The binder covers a largely helical surface of a Flavobterium tyrosine-type recombinase/integrase, where nonpolar side chains lie among histidines, charged residues and adjoining loops.

Target sequence: MQKKKIILHLCYACGLRAFEMEKITPKDINLIQKNIIVTNGKNNKRRVIPLSNTTYQDLKQYLINTSCSNNKPFLSNSAGTPLKRYTALKMIQKLGKKARITKKITLHGLRHSIATHLIENGLSLEQVQLFLGHQQIETTTLYTRIKQQQLKQIISL

Starting minibinder, 64 residues in a three-helix design: SMERIGNILKDLFKELYREYNSEELSDEEIERYAEEDFDAIWDKFMKTGDFELLAEEMAIHIQN

Folding the sequences together gives this model.
Amino acid sequence: MQKKKIILHLCYACGLRAFEMEKITPKDINLIQKNIIVTNGKNNKRRVIPLSNTTYQDLKQYLINTSCSNNKPFLSNSAGTPLKRYTALKMIQKLGKKARITKKITLHGLRHSIATHLIENGLSLEQVQLFLGHQQIETTTLYTRIKQQQLKQIISL
Amino acid sequence: SMERIGNILKDLFKELYREYNSEELSDEEIERYAEEDFDAIWDKFMKTGDFELLAEEMAIHIQN
């Protein structure tokens, strides 16, 4: 189903959070520059996610086929309101059953998987953090905290 | 032992996950996501032995 493929593009290939997927509109997809602009409000900054050719073509085709207005959700249910994360999850889980995937599929898990994939394929920590909309955290911060945790364990008796 | 090291790192990961996500996620989501993410990271480390990847994945996955 075309909507199921779009959910995978947004949550896996583009790494969107579930609430980001619910809020995205056609305005956020730049068909000329072939990117998505993600805004989160809060402490999160805007980020720009480049689209692969496959993702770009599928998102473009979806827009043409659905004739979405720029102010409506990019993904909507039959009532015209945003497709909720629970419904999107159920659609993806049905795809997994057809593919005989036994591992539990979650939207959070898809986001975890693309992040790991990018690191394994050579993107720097900084690049992956920018892609995901994270604040920059260096591995030296982790090493310092690990040493402190080890010290606490020795002292705590 | 590797089990003790894993427990220390898991406790640290859960603490950091809460620190970075408490304003955005419920307590249930924090507990569930941190557990799921660390278990996946640790399982991969146990198969690969790659300490640098372990550190990078922890740094990435402590934020939602």
């Amino acid at each position: 189903m075309q909507k199921k493929k779009i959910i995978l593009h947004l949550c896996y290939a583009c790494g969107l959070r579930a609430f980001e997927m619910e809020k995205i509109t056609p305005k956020d997809i730049n068909l000329i520059q072939k990117n998505i602009i993600v805004t989160n409000g809060k402490n999160n900054k805007r980020r720009v996610i480049p689209l692969s050719n496959t993702t770009y073509q599928d998102l473009k085709q979806y827009l043409i086929n659905t004739s979405c207005s720029n102010n409506k959700p990019f993904l909507s249910n039959s009532a015209g309101t945003p497709l909720k994360r629970y419904t999107a999850l159920k659609m993806i889980q049905k795809l997994g059953k057809k593919a005989r995937i036994t591992k539990k599929i979650t939207l959070h898990g898809l986001r975890h998987s693309i992040a790991t994939h990018l690191i394994e394929n050579g993107l720097s920590l900084e690049q992956v953090q920018l892609f995901l909309g994270h604040q920059q955290i260096e591995t030296t911060t982790l090493y310092t905290r690990i040493k402190q945790q080890q010290l606490k364990q020795i002292i705590s008796l | 032992s590797m089990e003790r090291i894993g427990n220390i790192l898991k406790d640290l990961f859960k603490e950091l996950y809460r620190e970075y996500n408490s304003e955005e996620l419920s307590d249930e989501e924090i507990e569930r996501y941190a557990e799921e993410d660390f278990d996946a990271i640790w399982d991969k480390f146990m198969k690969t032995g790659d300490f640098e990847l372990l550190a990078e994945e922890m740094a990435i996955h402590i934020q939602n």

Binder helix 1 lies against target R145 and I146, helix 2 meets target H108 and H112, and helix 3 covers the nonpolar patch around target I119, L125 and L142. All structures and binding outcomes here are computed, not measured. Each variant is compared with its parent, the best design so far.

## Variant 1

Problem: Should E19F/Y20K/L53F be considered a gain-of-binding variant?

Solution: No, its predicted binding is far weaker. In the parent, binder E19 forms a salt bridge with target R145, Y20 rests against target Q135 and I137, and L53 is marginal. The variant cannot be placed reliably, so lost charge pairing and aromatic packing are only possible causes.

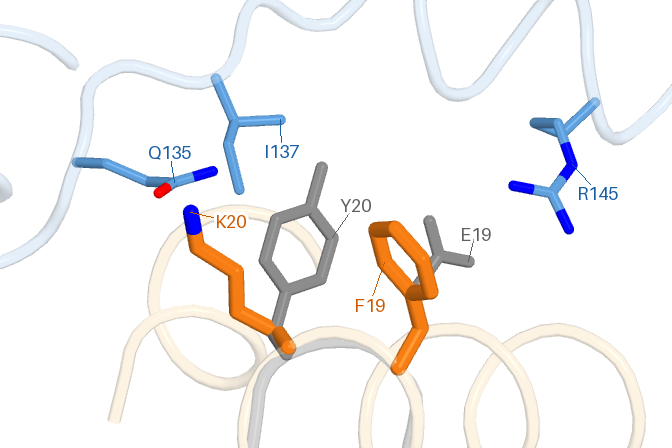
Y20K and E19F overlaid on the parent's pose near target Q135, I137 and R145, with old side chains gray, new ones orange and target residues blue. The close-ups each come from a single predicted structure, whose polar contacts are dashed; the text follows the consensus of the predictions, so the two can differ.

## Variant 2

Problem: Is Y33K/E36Q/I60W predicted to be the better binder?

Solution: No, it is predicted much worse, with no dependable placement. Parent Y33 contacts target H108, E36 is peripheral, and I60 nestles among target I119, L125, V128 and Q129. Tryptophan may overfill that space, but its effect is not isolated.

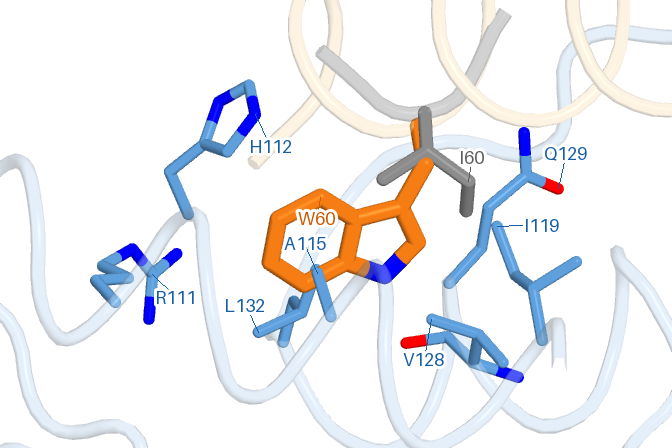
I60W overlaid on the parent's pose near target I119, V128 and Q129.

## Variant 3

Problem: With R4K/E15A/Y33F, would the binder hold the target more firmly?

Solution: No, the predicted hold is weaker and the pose uncertain. Binder R4 only grazes target Q153, and Y33F keeps an aromatic ring. Losing binder E15's salt bridge to target R145 is a plausible, unproven cause.

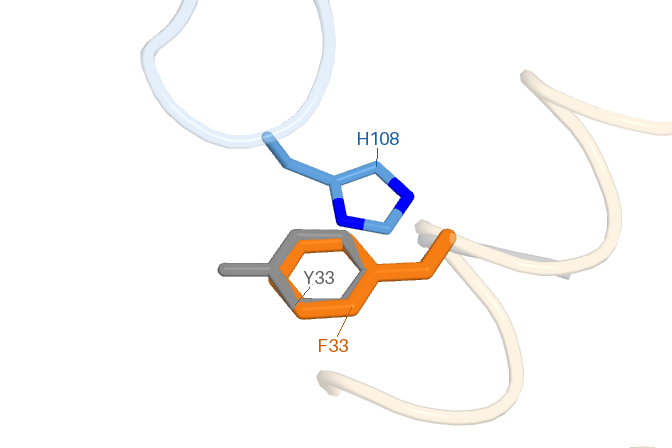
Y33F overlaid on the parent's pose beside target H108.

## Variant 4

Problem: Is L9I an improvement over the parent?

Solution: No, it is a predicted step backward. Both side chains touch target I146. Despite new packing elsewhere, binder E19, I41 and E57 lose interactions with target R145, H112 and T116, respectively. Isoleucine branches nearer the backbone and may shift how the helices sit.

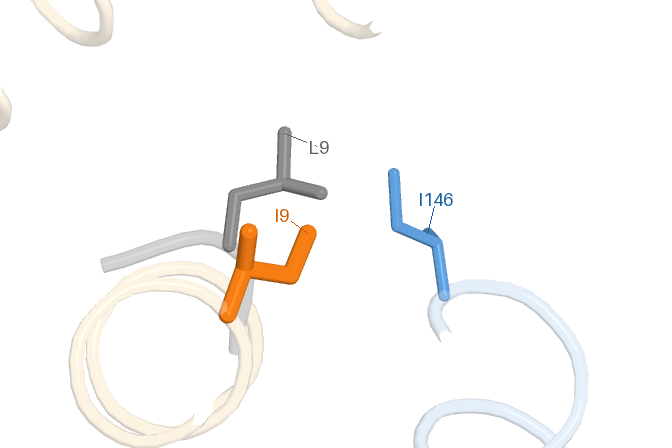
L9I beside target I146.

## Variant 5

Problem: Does E15L/E23D/E57H gain binding?

Solution: No, predicted binding drops sharply. The mutations remove binder E15's salt bridge to target R145, shorten the peripheral E23, and replace E57, which hydrogen-bonds to target T116. Without a trustworthy pose, the contacts cannot apportion the loss.

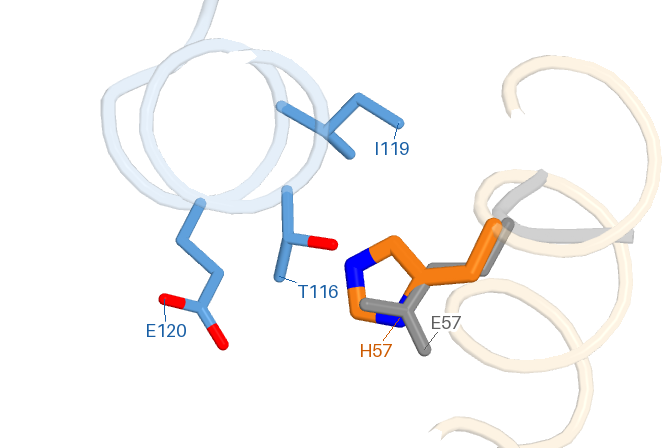
E57H overlaid on the parent's pose near target T116, I119 and E120.

## Variant 6

Problem: Is D37P predicted to bind better?

Solution: No, it is predicted far worse, and its placement is unresolved. Binder D37 hydrogen-bonds to target H108 and H112. Proline cannot supply those side-chain bonds and probably also distorts helix 2.

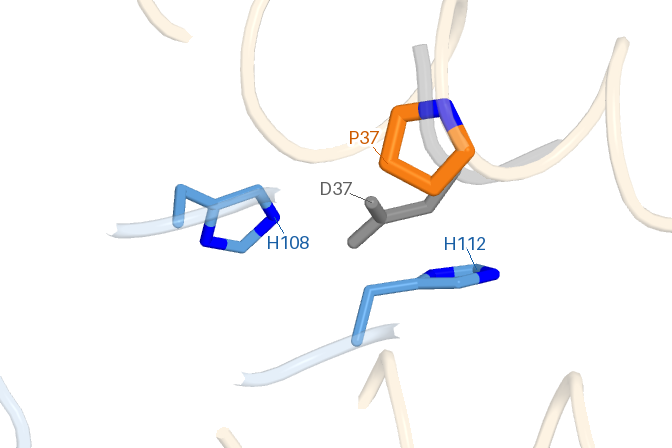
D37P overlaid on the parent's pose near target H108 and H112.

## Variant 7

Problem: Would E23D/D37H/E57T give a firmer hold?

Solution: No, the modelled hold is looser and the geometry doubtful. Binder E23 is peripheral, but D37 bonds to target H108 and H112, and E57 to target T116. Replacing these carboxylates may disrupt that hydrogen bonding.

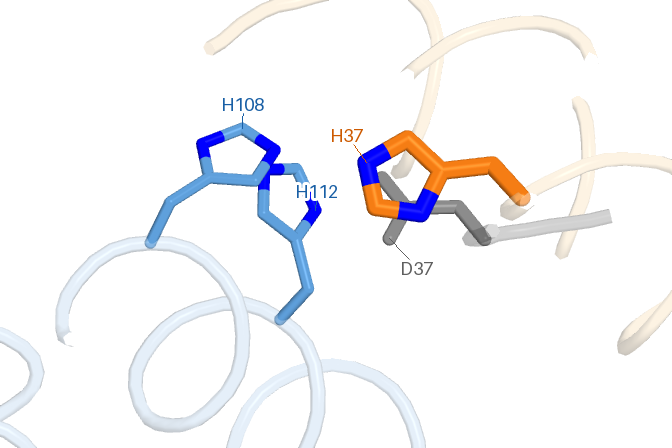
D37H beside target H108 and H112.

## Variant 8

Problem: Does D11S/Y33I/I60L improve on the parent?

Solution: No, it is a large predicted setback. Binder D11 scarcely reaches the target, Y33I removes the ring beside target H108, and I60L reshapes a side chain facing target I119 and V128. No reliable complex emerges to show which matters.

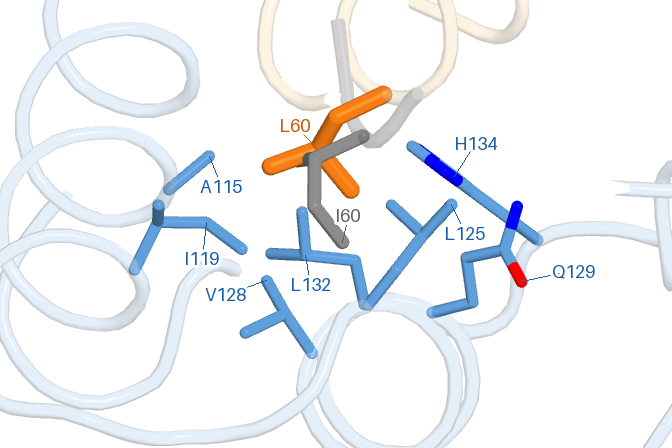
I60L among target I119, L125, V128 and Q129.

## Variant 9

Problem: Should A59E count as a gain-of-binding mutation?

Solution: No, it is predicted to lose binding. Binder A59 sits against target L125. Putting a charge on this nonpolar surface is probably costly, though the variant's pose is uncertain.

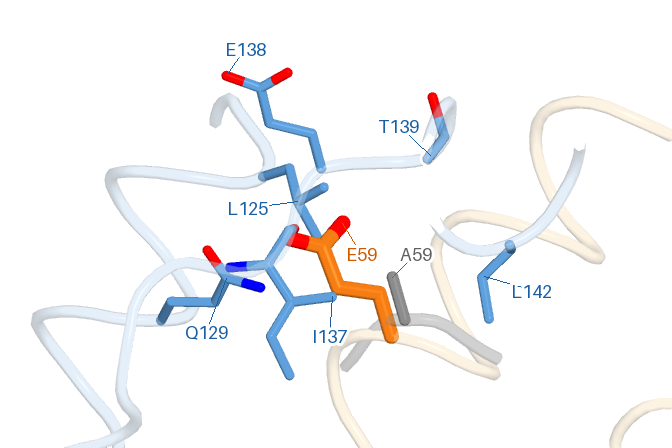
A59E overlaid on the parent's pose near target L125, I137 and L142.

## Variant 10

Problem: Is L16M/E56R/A59L predicted to be the better binder?

Solution: Yes, it is predicted better and becomes the parent. Where binder A59 meets only target L125, leucine also reaches I137, T139 and L142. Binder M16 retains contact with target R145, and position 56 stays peripheral. Broader packing may outweigh lost hydrogen bonds to target H112 and T116, but no mutation can be credited alone.

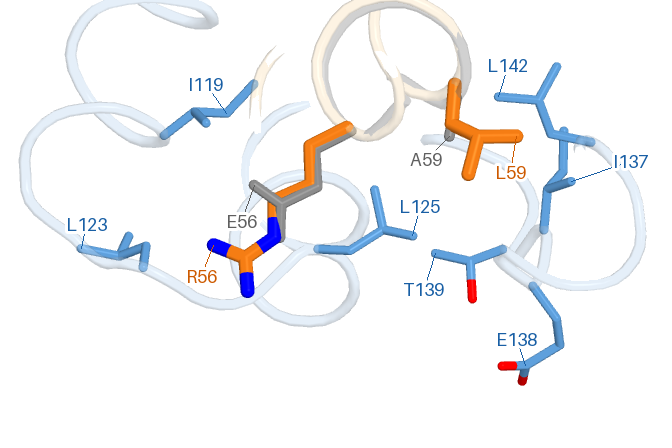
A59L and E56R near target L123, L125, I137, T139 and L142.

## Variant 11

Problem: Would Y20L/N21Y/Y33K tighten the hold on the target?

Solution: No, the predicted hold is far weaker, with no settled pose. Parent Y20 lies against target Q135 and I137, Y33 against target H108, and N21 just brushes target K42. Losing the native tyrosine rings may be responsible.

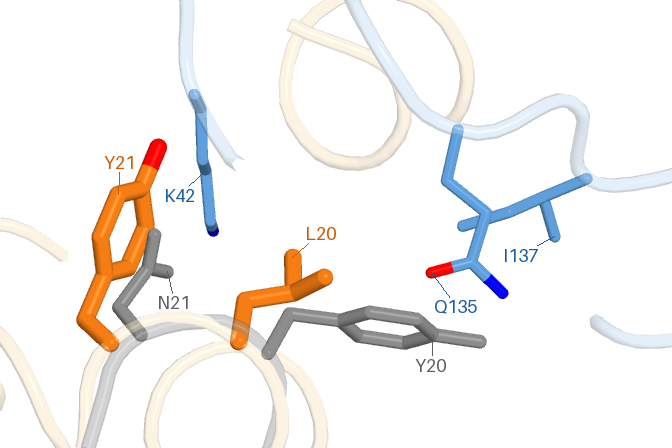
Y20L and N21Y overlaid on the parent's pose near target K42, Q135 and I137.

## Variant 12

Problem: Is E57H alone an improvement over the parent?

Solution: Yes, it is a predicted improvement and is carried forward. Binder E57 sits near the like-charged target E120, whereas histidine fits against target T116, I119 and E120, plausibly replacing repulsion with packing. Binder D37 also regains its hydrogen bond to target H112. Variant 5's loss may therefore reflect its other mutations or its different parent.

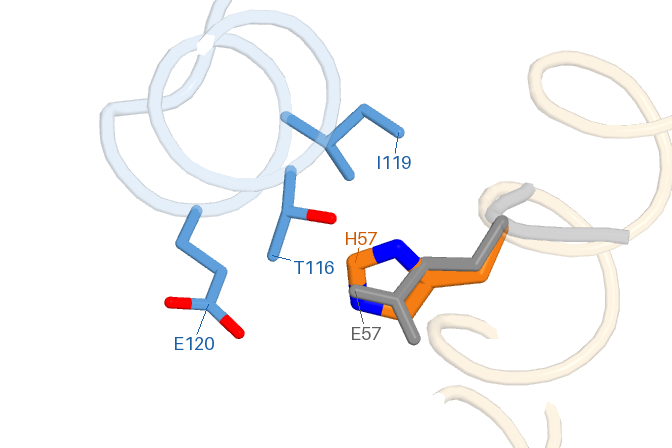
E57H beside target T116, I119 and E120.

## Variant 13

Problem: Is L12F a gain-of-binding mutation?

Solution: No, predicted binding is about unchanged. Binder position 12 keeps target I146 while trading R145 for Q149. Helix 2 gains packing against target H112, but losses include binder E15's salt bridge to target R145. These changes seem to cancel.

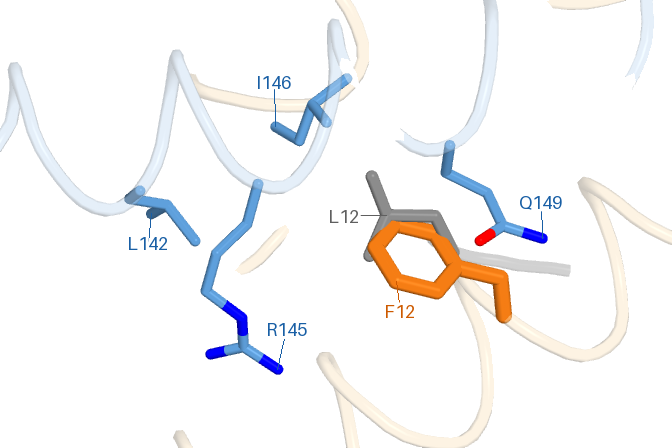
L12F near target R145, I146 and Q149.

## Variant 14

Problem: Is I60A predicted to bind better?

Solution: No, it is predicted comparable, and the parent stays. Alanine still touches target I119 but loses L125, V128, Q129 and the backbone hydrogen bond to H134. The contacts do not explain this tolerance, which suggests that bulk at binder position 60 is dispensable in this parent.

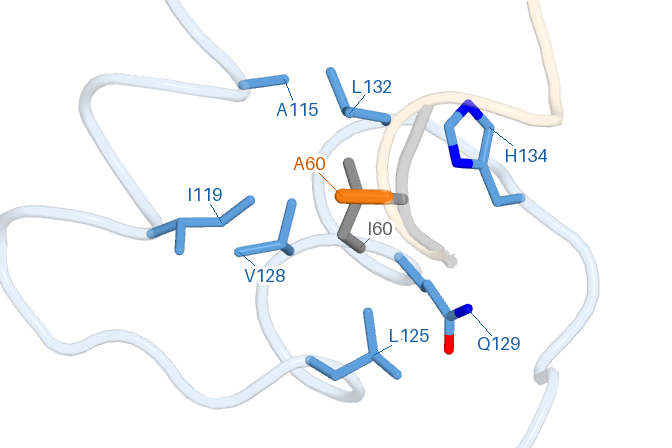
I60A among target I119, L125, V128 and H134.

## Variant 15

Problem: With R56Y/L59E/H61L, would the binder hold on more firmly?

Solution: No, it is expected to hold far less firmly. Binder position 56 loses its hydrogen bond to the target L123 backbone, and position 61 loses those to target H112 and T116. Binder E59 brings charge against target L125 and L142, echoing variant 9. Any of these could contribute.

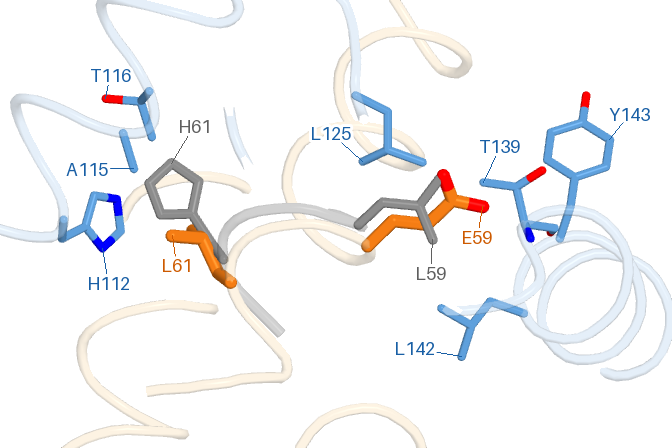
L59E and H61L near target H112, T116, L125 and L142.

## Variant 16

Problem: Does L9N/I41V/A55N improve on the parent?

Solution: No, it is a long predicted step backward, and its pose is unreliable. Parent L9 contacts target I146, A55 contacts target Y143, and I41 only skims target H112. Polar asparagine probably suits the first two sites poorly.

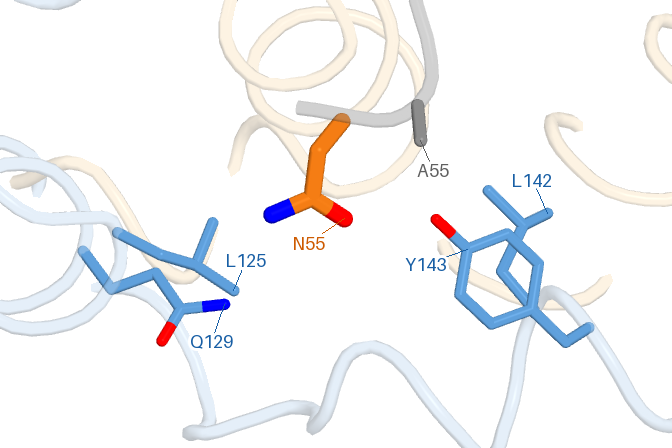
A55N overlaid on the parent's pose near target L142 and Y143.

## Variant 17

Problem: Should A55V/L59A/I60V be considered a gain-of-binding variant?

Solution: Yes, it gains predicted binding, and all three mutations are kept. Binder V55 extends alanine's contact with target Y143 to T139 and L142. The smaller A59 retains target L125 and L142, while V60 retains target I119, V128 and the backbone bond to H134. Binder M16 and F51 newly reach target L142 and Y143, respectively. Redistributing bulk may seat helix 3 better, though individual contributions are unknown.

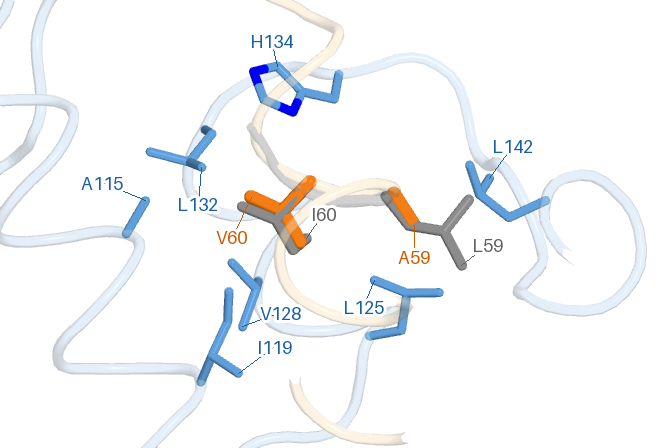
I60V and L59A near target I119, L125, V128 and L142.

## What the target favors

Variant 17 is the best design overall, predicted to bind far better than the start. It carries L16M, A55V, E56R, E57H and I60V, with position 59 back to alanine.

Final sequence: SMERIGNILKDLFKEMYREYNSEELSDEEIERYAEEDFDAIWDKFMKTGDFELLVRHMAVHIQN

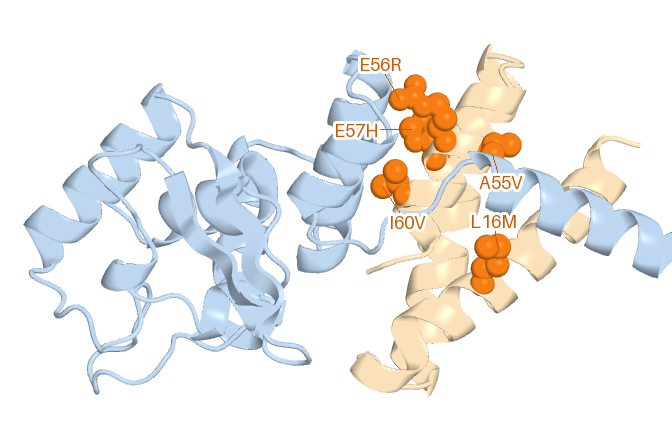
The final complex, with the target pale blue, the binder pale orange and side chains that differ from the start as orange spheres.

The predictions favor a closely fitted, nonpolar face on binder helix 3. F51, V55, M58, A59 and V60 together cover target I119, L125, V128, L142 and Y143. Size appears to depend on the neighbors, since improved designs carry either alanine or leucine at 59, and position 60 tolerates shrinking. Histidine at binder position 57, beside target E120, is the only gain shown by a single mutation.

Around that face, the favored design keeps polar partners: binder D37 and H61 hydrogen-bond to the target's H108, H112 and T116 group, E15 and E19 pair with target R145, and K44 pairs with target E120. It also keeps binder L9 against target I146, Y20 against target I137, Y33 against target H108, and the backbone of Q63 and N64 bonded to target H134. Most of these are not tested individually.

Single mutations argue against glutamate at binder position 57 or 59, proline at 37 and isoleucine at 9. More tentatively, combined mutations argue against tryptophan at 60, polar residues at 9 and 55, and removing the interface tyrosines, the hydrogen bonds of H61 or the acids that face target R145.